# Stepwise mutation of a minibinder against a PrcB family protein

The target was a protease complex subunit PrcB family protein from Alteromonadales.

Target sequence: MKRLLILIPFIFQIQGCYDANATSPPPPPQPVEYEIMHESQYNEYADSTSKSVIVIRNQTDYENELLKRTSESIKAVNFEKETILLIDMGTRNTGGYSIAIPSVTVENDHVRAQVLLGLPGNNCVTTEALTNPFKLIKLNTTNEILVTEEITVSSC

Starting binder sequence: MSKKEKTFRIDYIVRDFDEDGKPFSVIYRFYDADDNLIKEVIENYPPGEKPKKYLASEFPEELR

Here is the predicted structure of the unmutated complex.
Amino acid sequence: MKRLLILIPFIFQIQGCYDANATSPPPPPQPVEYEIMHESQYNEYADSTSKSVIVIRNQTDYENELLKRTSESIKAVNFEKETILLIDMGTRNTGGYSIAIPSVTVENDHVRAQVLLGLPGNNCVTTEALTNPFKLIKLNTTNEILVTEEITVSSC
Amino acid sequence: MSKKEKTFRIDYIVRDFDEDGKPFSVIYRFYDADDNLIKEVIENYPPGEKPKKYLASEFPEELR
Repeated sequence: MKRLLILIPFIFQIQGCYDANATSPPPPPQPVEYEIMHESQYNEYADSTSKSVIVIRNQTDYENELLKRTSESIKAVNFEKETILLIDMGTRNTGGYSIAIPSVTVENDHVRAQVLLGLPGNNCVTTEALTNPFKLIKLNTTNEILVTEEITVSSC
Repeated sequence: MSKKEKTFRIDYIVRDFDEDGKPFSVIYRFYDADDNLIKEVIENYPPGEKPKKYLASEFPEELR
């Protein structure tokens, strides 16, 4: 008695399904570890600073920028693996300004730092204090940095 | 009373070149609330020089 072997090749060699999608796009952006090292609403010294965004890659530049703003102690940084981002809003005539960093992510071959700047709107009640909001942020990367500042003005 | 205000965006691309003889540079891109590119400014520095001050006149009035 002969037995029939039923082949189910049925074209079921269905690698086609994976093939079309096997070359999927790159994975979504990955988060980068970061830490706020120094922050204040005030510059401790009489010298005002201008609005600036500074990427710091070495200890000398870190120390120099810190000493312009505050007497806080220098903190440990390994610039072979880490980078400092300074966000400075400059001298402001009122309170009501803010700096937030909602995310830091790897995008292809660079790191994007998202920064939100909050400004008081024309109708907002604010203090009449001189302020100088700044943050120094340690990023766990040495990649090229793209900084995106999104500015939001409150309406009151 | 409280309302969302229009936003704008500034992108900063800090380019530290590893190759000898290339300048340090910063690219600024200014976008309106609808993400339309308004202006691009490119600052190049001689080798070994970096920005110590930003050009305040390049920022919107709200940030000067």

All structures and binding effects described here were predicted by computation rather than measured.

## 1. M1Y+D11W+Y54V+L63W

In the starting binder, M1 had no stable contact, D11 touched target L146 and T148, Y54 lay against target residues 52–54, and L63 rested on target K51, L119 and I151. The variant was predicted to bind far worse and could not be placed reliably. The tryptophans may have been too bulky, although no mutation was tested alone.

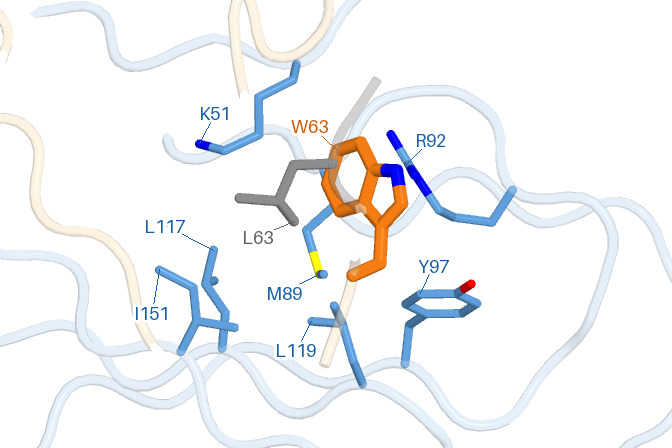
L63W overlaid on the earlier pose near target K51, R92, L119 and I151, with the old side chain gray, the new one orange and target residues blue. In every panel, a dashed line is a polar contact in that particular model; the text follows the consensus of the predictions, so the two can differ.

## 2. F8A+Y12G+Y54F+F59L

Binder F8 and Y12 paired with the target backbone at I151 and V147, and Y12 also hydrogen-bonded to target K51 and E149. Binder Y54 and F59 covered target residues 51–54. Predicted affinity was much lower, and no dependable pose emerged. Trimming F8 and Y12 probably removed packing, and glycine tends to destabilize strands.

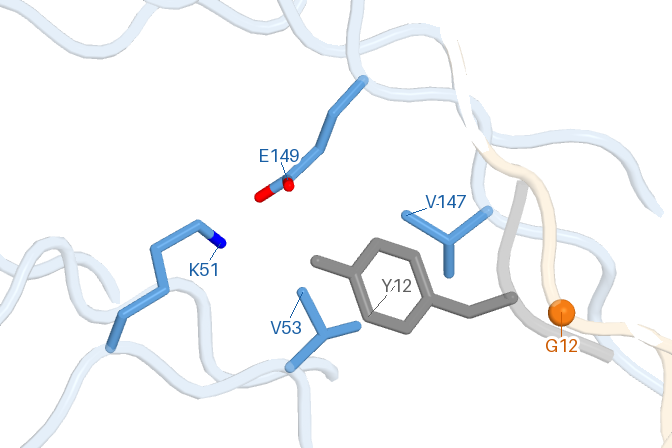
Y12G overlaid on the earlier pose, with target K51, V53, V147 and E149.

## 3. K3E+V14I+K22R+K52Y

Binder K3 paired with the backbone of target S155 and V14 touched target V55, while K22 and K52 lacked lasting partners. These mutations were predicted to strengthen binding, and the variant replaced the starting design as the incumbent.

E3 kept the backbone bond, and I14 added one to target I145. R22 formed a salt bridge with target D61, while Y52 lay on target I54 and V55 and hydrogen-bonded to the V55 backbone. Binder F17 and D20 also gained contacts, although D16 lost its salt bridge to target R57. Broader coverage beside the paired strand probably accounted for the gain.

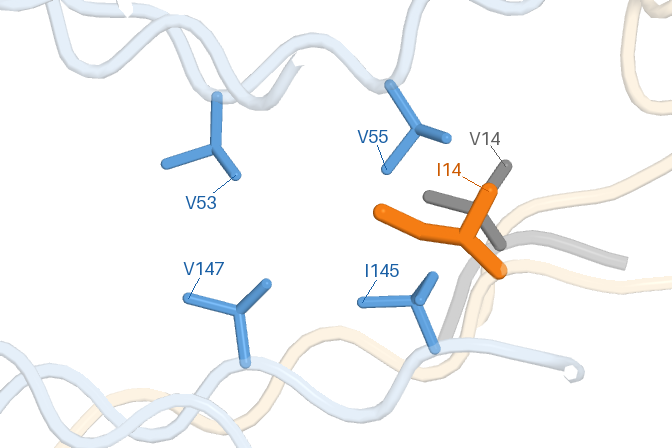
V14I with target V53, V55, I145 and V147.

## 4. E3Q+F8I+I10E+R22L

In the incumbent, E3 bonded to target S155, F8 and I10 leaned on target I151, and R22 paired with target D61. Predicted affinity fell sharply. I8 and E10 kept their backbone bonds but not the packing, and Q3 and L22 were disengaged. E10 also sat near target E149, so charge repulsion plausibly compounded the loss of the D61 salt bridge.

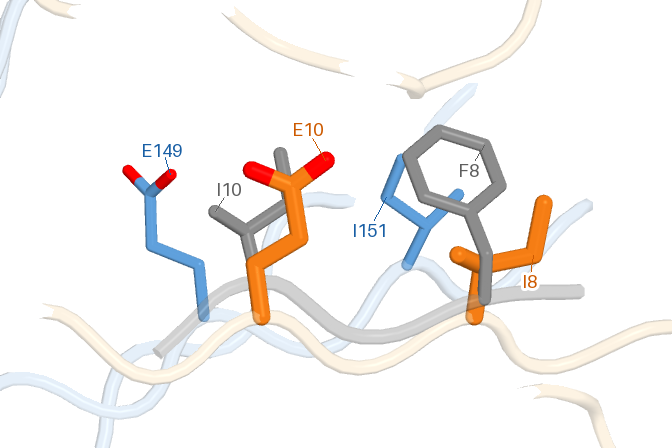
I10E+F8I with target E149 and I151.

## 5. Y12L+R22Y+Y54Q

This step replaced binder Y12, hydrogen-bonded to target K51 and E149; R22, bridged to target D61; and Y54, then resting on target S50. The result was predicted to bind worse. L12 still covered target V53 and V147 but offered no side-chain hydrogen bonds, and Y22 met D61 without a charge. A new bond from Q54 to the target V53 backbone apparently did not compensate.

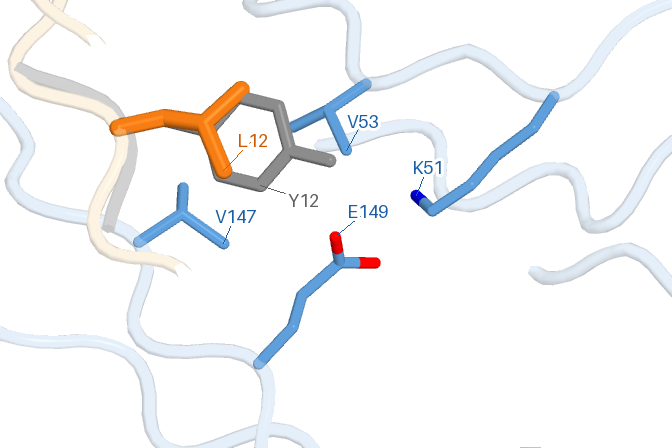
Y12L with target K51, V53, V147 and E149.

## 6. F8R+I10P+D11E

Binder F8, I10 and D11 hydrogen-bonded to target I151, E149 and T148, respectively. Replacing them was predicted to weaken binding greatly, leaving no trustworthy pose. Proline was a likely contributor, since it lacks the amide hydrogen used in strand pairing.

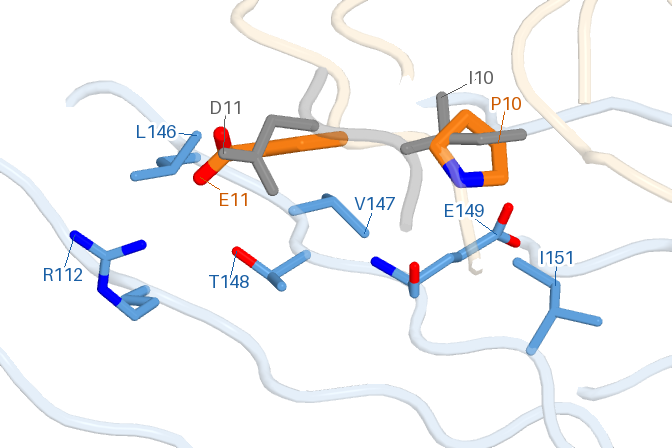
D11E+I10P overlaid on the earlier pose, with target R112, residues 146–149 and I151.

## 7. K4R+K6E+R22E

Binder K4 only grazed the target, K6 lay against target E150, and R22 bridged to target D61. Predicted affinity was lower. None of the new residues held a contact, and backbone pairing near the binder's N terminus was lost. Both glutamates probably disfavored their acidic surroundings, although binder K50 picked up a salt bridge to D61.

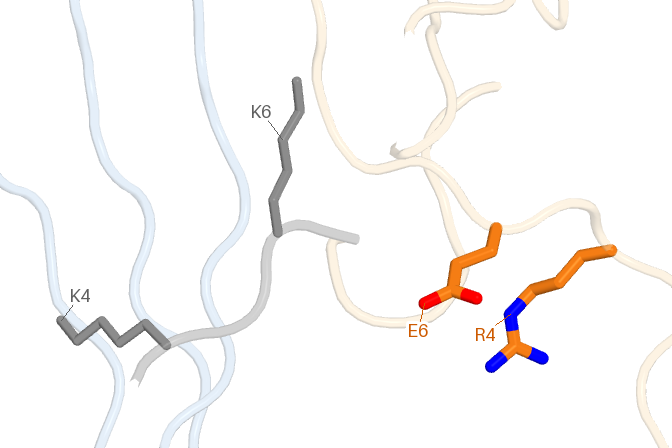
K4R+K6E with the old binder overlaid on the new pose and no target residue close enough to draw.

## 8. F8Y+Y12N+D16G

Binder F8 rested on target I151, Y12 contacted target K51, V53, V147 and E149, and D16 sat near the similarly charged target E144. The variant was predicted to bind better and became the incumbent.

Y8 kept only the backbone pairing. N12 retained the contacts with V53, V147 and E149 and added a hydrogen bond to the V147 backbone. The G16 backbone bonded to E144, which binder F17 now touched as well. Relief of repulsion and the new polar contacts may have outweighed the backbone bonds lost at binder E3 and E5.

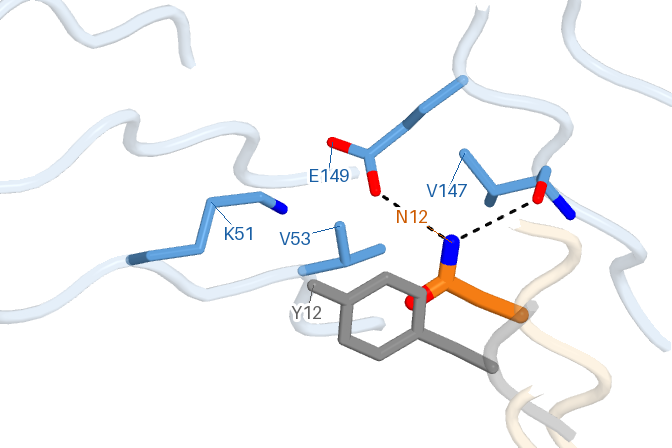
Y12N with target K51, V53, V147 and E149.

## 9. T7L+F59M+L63Y

Binder T7 brushed target I151, F59 lay on target K51, and L63 nestled among target K51, L117 and I151. Predicted affinity dropped steeply. All the new side chains reached I151, but the binder shifted and lost hydrogen bonds to target V55 and R92. The site that held L63 may not have accommodated a ring.

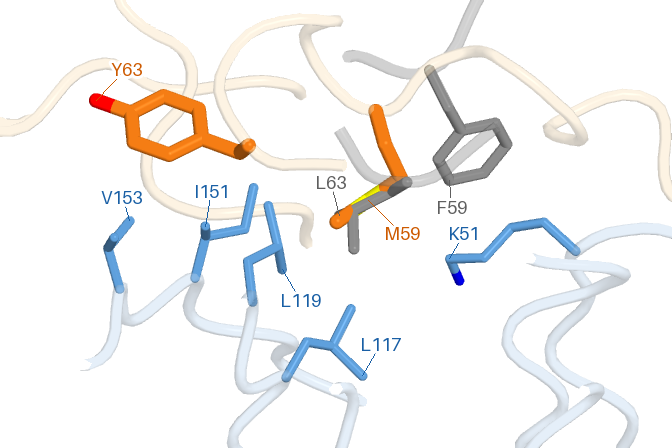
L63Y+F59M with target K51, L117, L119, I151 and V153, the old binder overlaid on the new pose.

## 10. I14F+F17E+G21Q+E62Q

Binder I14 and F17 shared target V55, with F17 also covering target R57 and E144. G21 skimmed R57, and E62 touched target R92 and L119. This combination was predicted to bind much worse. Q62 preserved its contacts, but the pose moved: F14 lacked the bond to target I145, E17 scarcely reached R57, and Q21 disengaged. Added bulk at 14 and the missing ring at 17 were plausible causes.

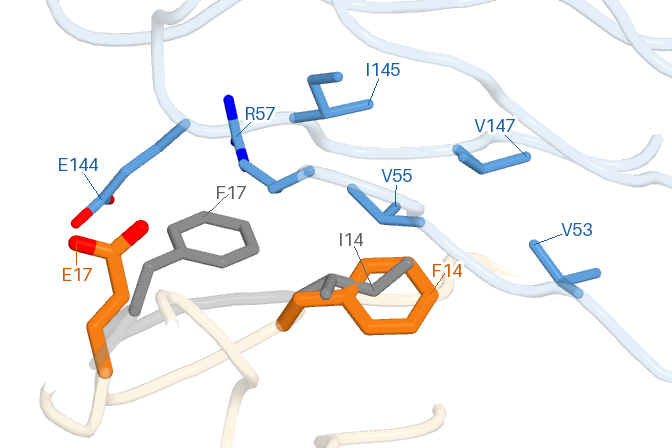
I14F+F17E with target V53, V55, R57, E144, I145 and V147.

## 11. R15G+F17H+K50R+E62Y

Binder R15 and F17 both touched target E144, K50 lay near target K68, and E62 contacted target R92 and L119. The mutations were predicted to weaken binding. H17 hydrogen-bonded to E144 but left target V55, G15 and Y62 made only marginal contact, and R50 had no stable partner. Lost packing and hydrogen bonds likely outweighed any relief of repulsion from K68.

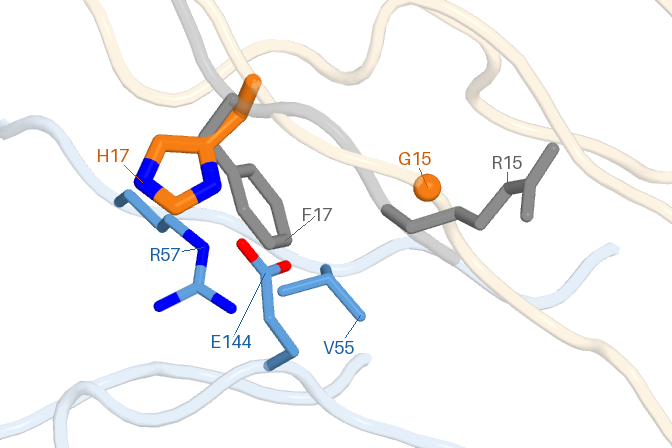
F17H+R15G with target V55, R57 and E144.

## 12. I10L+I13E+F17Q+G21A

Binder I10 paired with target E149, and F17 covered target V55, R57 and E144. I13 lightly touched target I145 and L146, as G21 did R57. Predicted affinity was far lower. With no reliable pose, contacts could not explain the result, though losing strand-favoring isoleucines may have mattered.

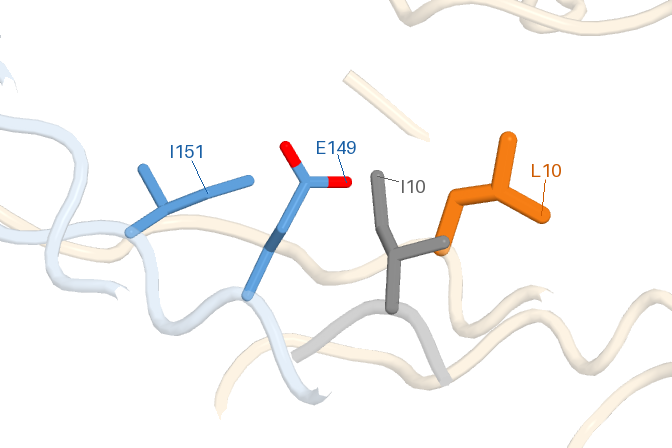
I10L overlaid on the earlier pose, with target E149 and I151.

## 13. Y8F+N12E+I13Q+Y52L

Binder Y8, N12 and I13 ran along target residues 145–151, while Y52 engaged target I54 and V55. The variant was predicted to bind far worse, and its placement was uncertain. E12 would have brought negative charge toward target E149, and leucine at 52 had no hydroxyl to offer the V55 backbone.

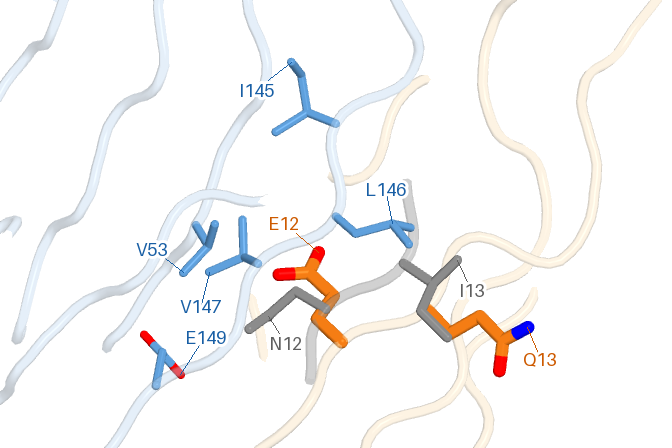
N12E+I13Q with target V53, I145, L146, V147 and E149.

## 14. G16D+E62D+L63F+R64K

The binder backbone bonded to target E144 at G16 and to target R92 at E62 and R64, while L63 lay on target K51, L117 and I151. A large loss of predicted affinity followed. In a shifted pose, D16 bridged to target R57, but D62 hardly reached R92, and F63 and K64 came away. Release of the binder's tail probably cost more than the new bridge supplied.

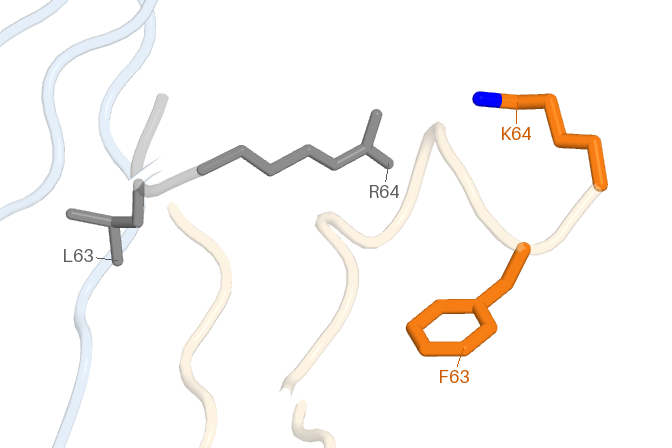
L63F+R64K with the old binder overlaid on the new pose and no target residue within drawing range.

## 15. Y8W+N12T+Y54F

Binder Y8 paired with target I151, N12 bonded to target V147 and E149, and Y54 no longer had a regular partner. Predicted affinity was lower, even though W8 gained packing on I151 and F54 on target residues 50–52. T12 kept the strand pairing but lost asparagine's side-chain hydrogen bonds, perhaps because threonine was too short.

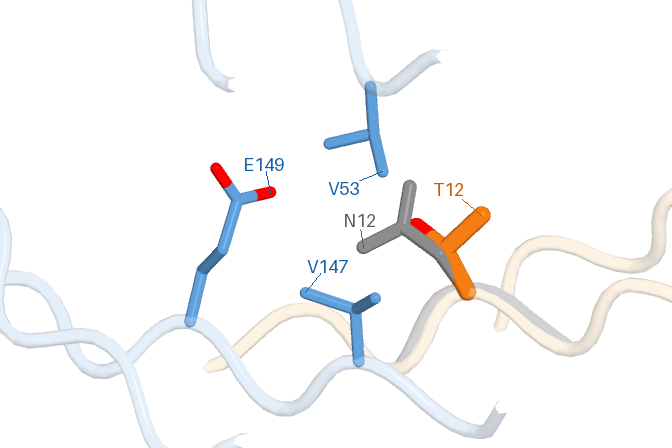
N12T with target V53, V147 and E149.

## 16. Y8L+N12T+Y52F+Y54W

Binder Y8 and N12, paired with target I151 and V147, were changed alongside the unengaged Y54 and also Y52, which touched target I54 and V55. This set was predicted to weaken binding. L8 kept its pairing, T12 again lacked side-chain hydrogen bonds, and neither F52 nor W54 held a contact. The Y52 hydroxyl may therefore have helped seat its ring.

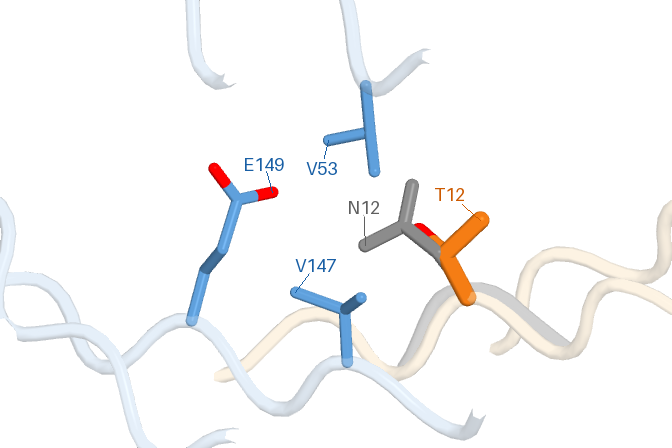
N12T in this variant, beside target V53, V147 and E149.

## 17. F17Q+Y54D+R64E

Binder F17 lay across target V55, R57 and E144, Y54 had no persistent contact, and the R64 backbone bonded to target R92. The variant was predicted to bind much worse and adopted a different pose. Q17 touched V55 and bonded to the target I145 backbone, D54 stayed unengaged, and E64 left R92. Losing the ring and reversing a tail charge may have loosened both ends of the interface.

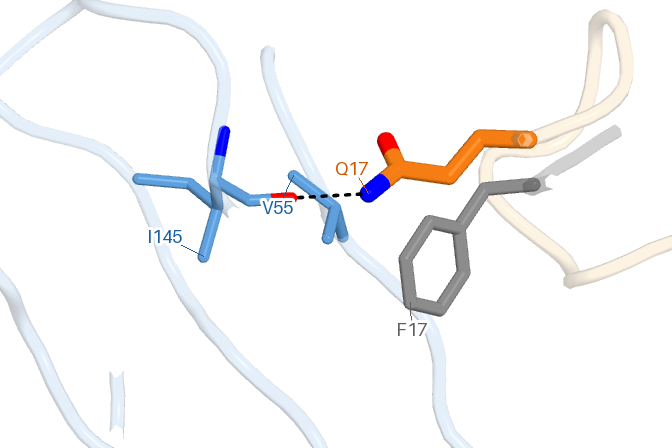
F17Q with target V55 and I145, the old binder overlaid on the new pose.

## Final design and target preferences

The best design arose in step 8 and carried K3E+F8Y+Y12N+V14I+D16G+K22R+K52Y. It was predicted to bind far better than the starting binder, with a confidently modelled interface.

Final binder sequence: MSEKEKTYRIDNIIRGFDEDGRPFSVIYRFYDADDNLIKEVIENYPPGEKPYKYLASEFPEELR

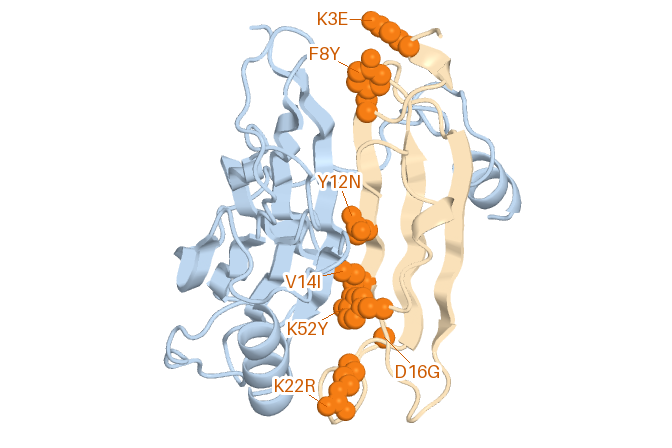
The final complex, with the target pale blue, the binder pale orange and side chains that differ from the start as orange spheres.

The predictions favored a binder strand whose positions 8, 10, 12 and 14 paired with target I151, E149, V147 and I145. Because mutations always came in groups, the side-chain preferences remained inferences. Along this strand, they pointed to isoleucine at 10 and 14 and to asparagine at 12, a neutral residue able to hydrogen-bond to both V147 and E149.

Beyond the strand, the favored binder had glycine at 16 beside target E144, phenylalanine at 17 over target V55 and R57, arginine at 22 for target D61, and tyrosine at 52 for target I54 and V55. Its tail placed leucine at 63 among target K51, L117 and I151, with the flanking backbone bonded to target R92.

The predictions disfavored variants with proline or glycine within the paired strand, aromatic rings at binder positions 14 or 63, or acidic residues at 10, 12, 16 or 22, where the target presented carboxylates of its own.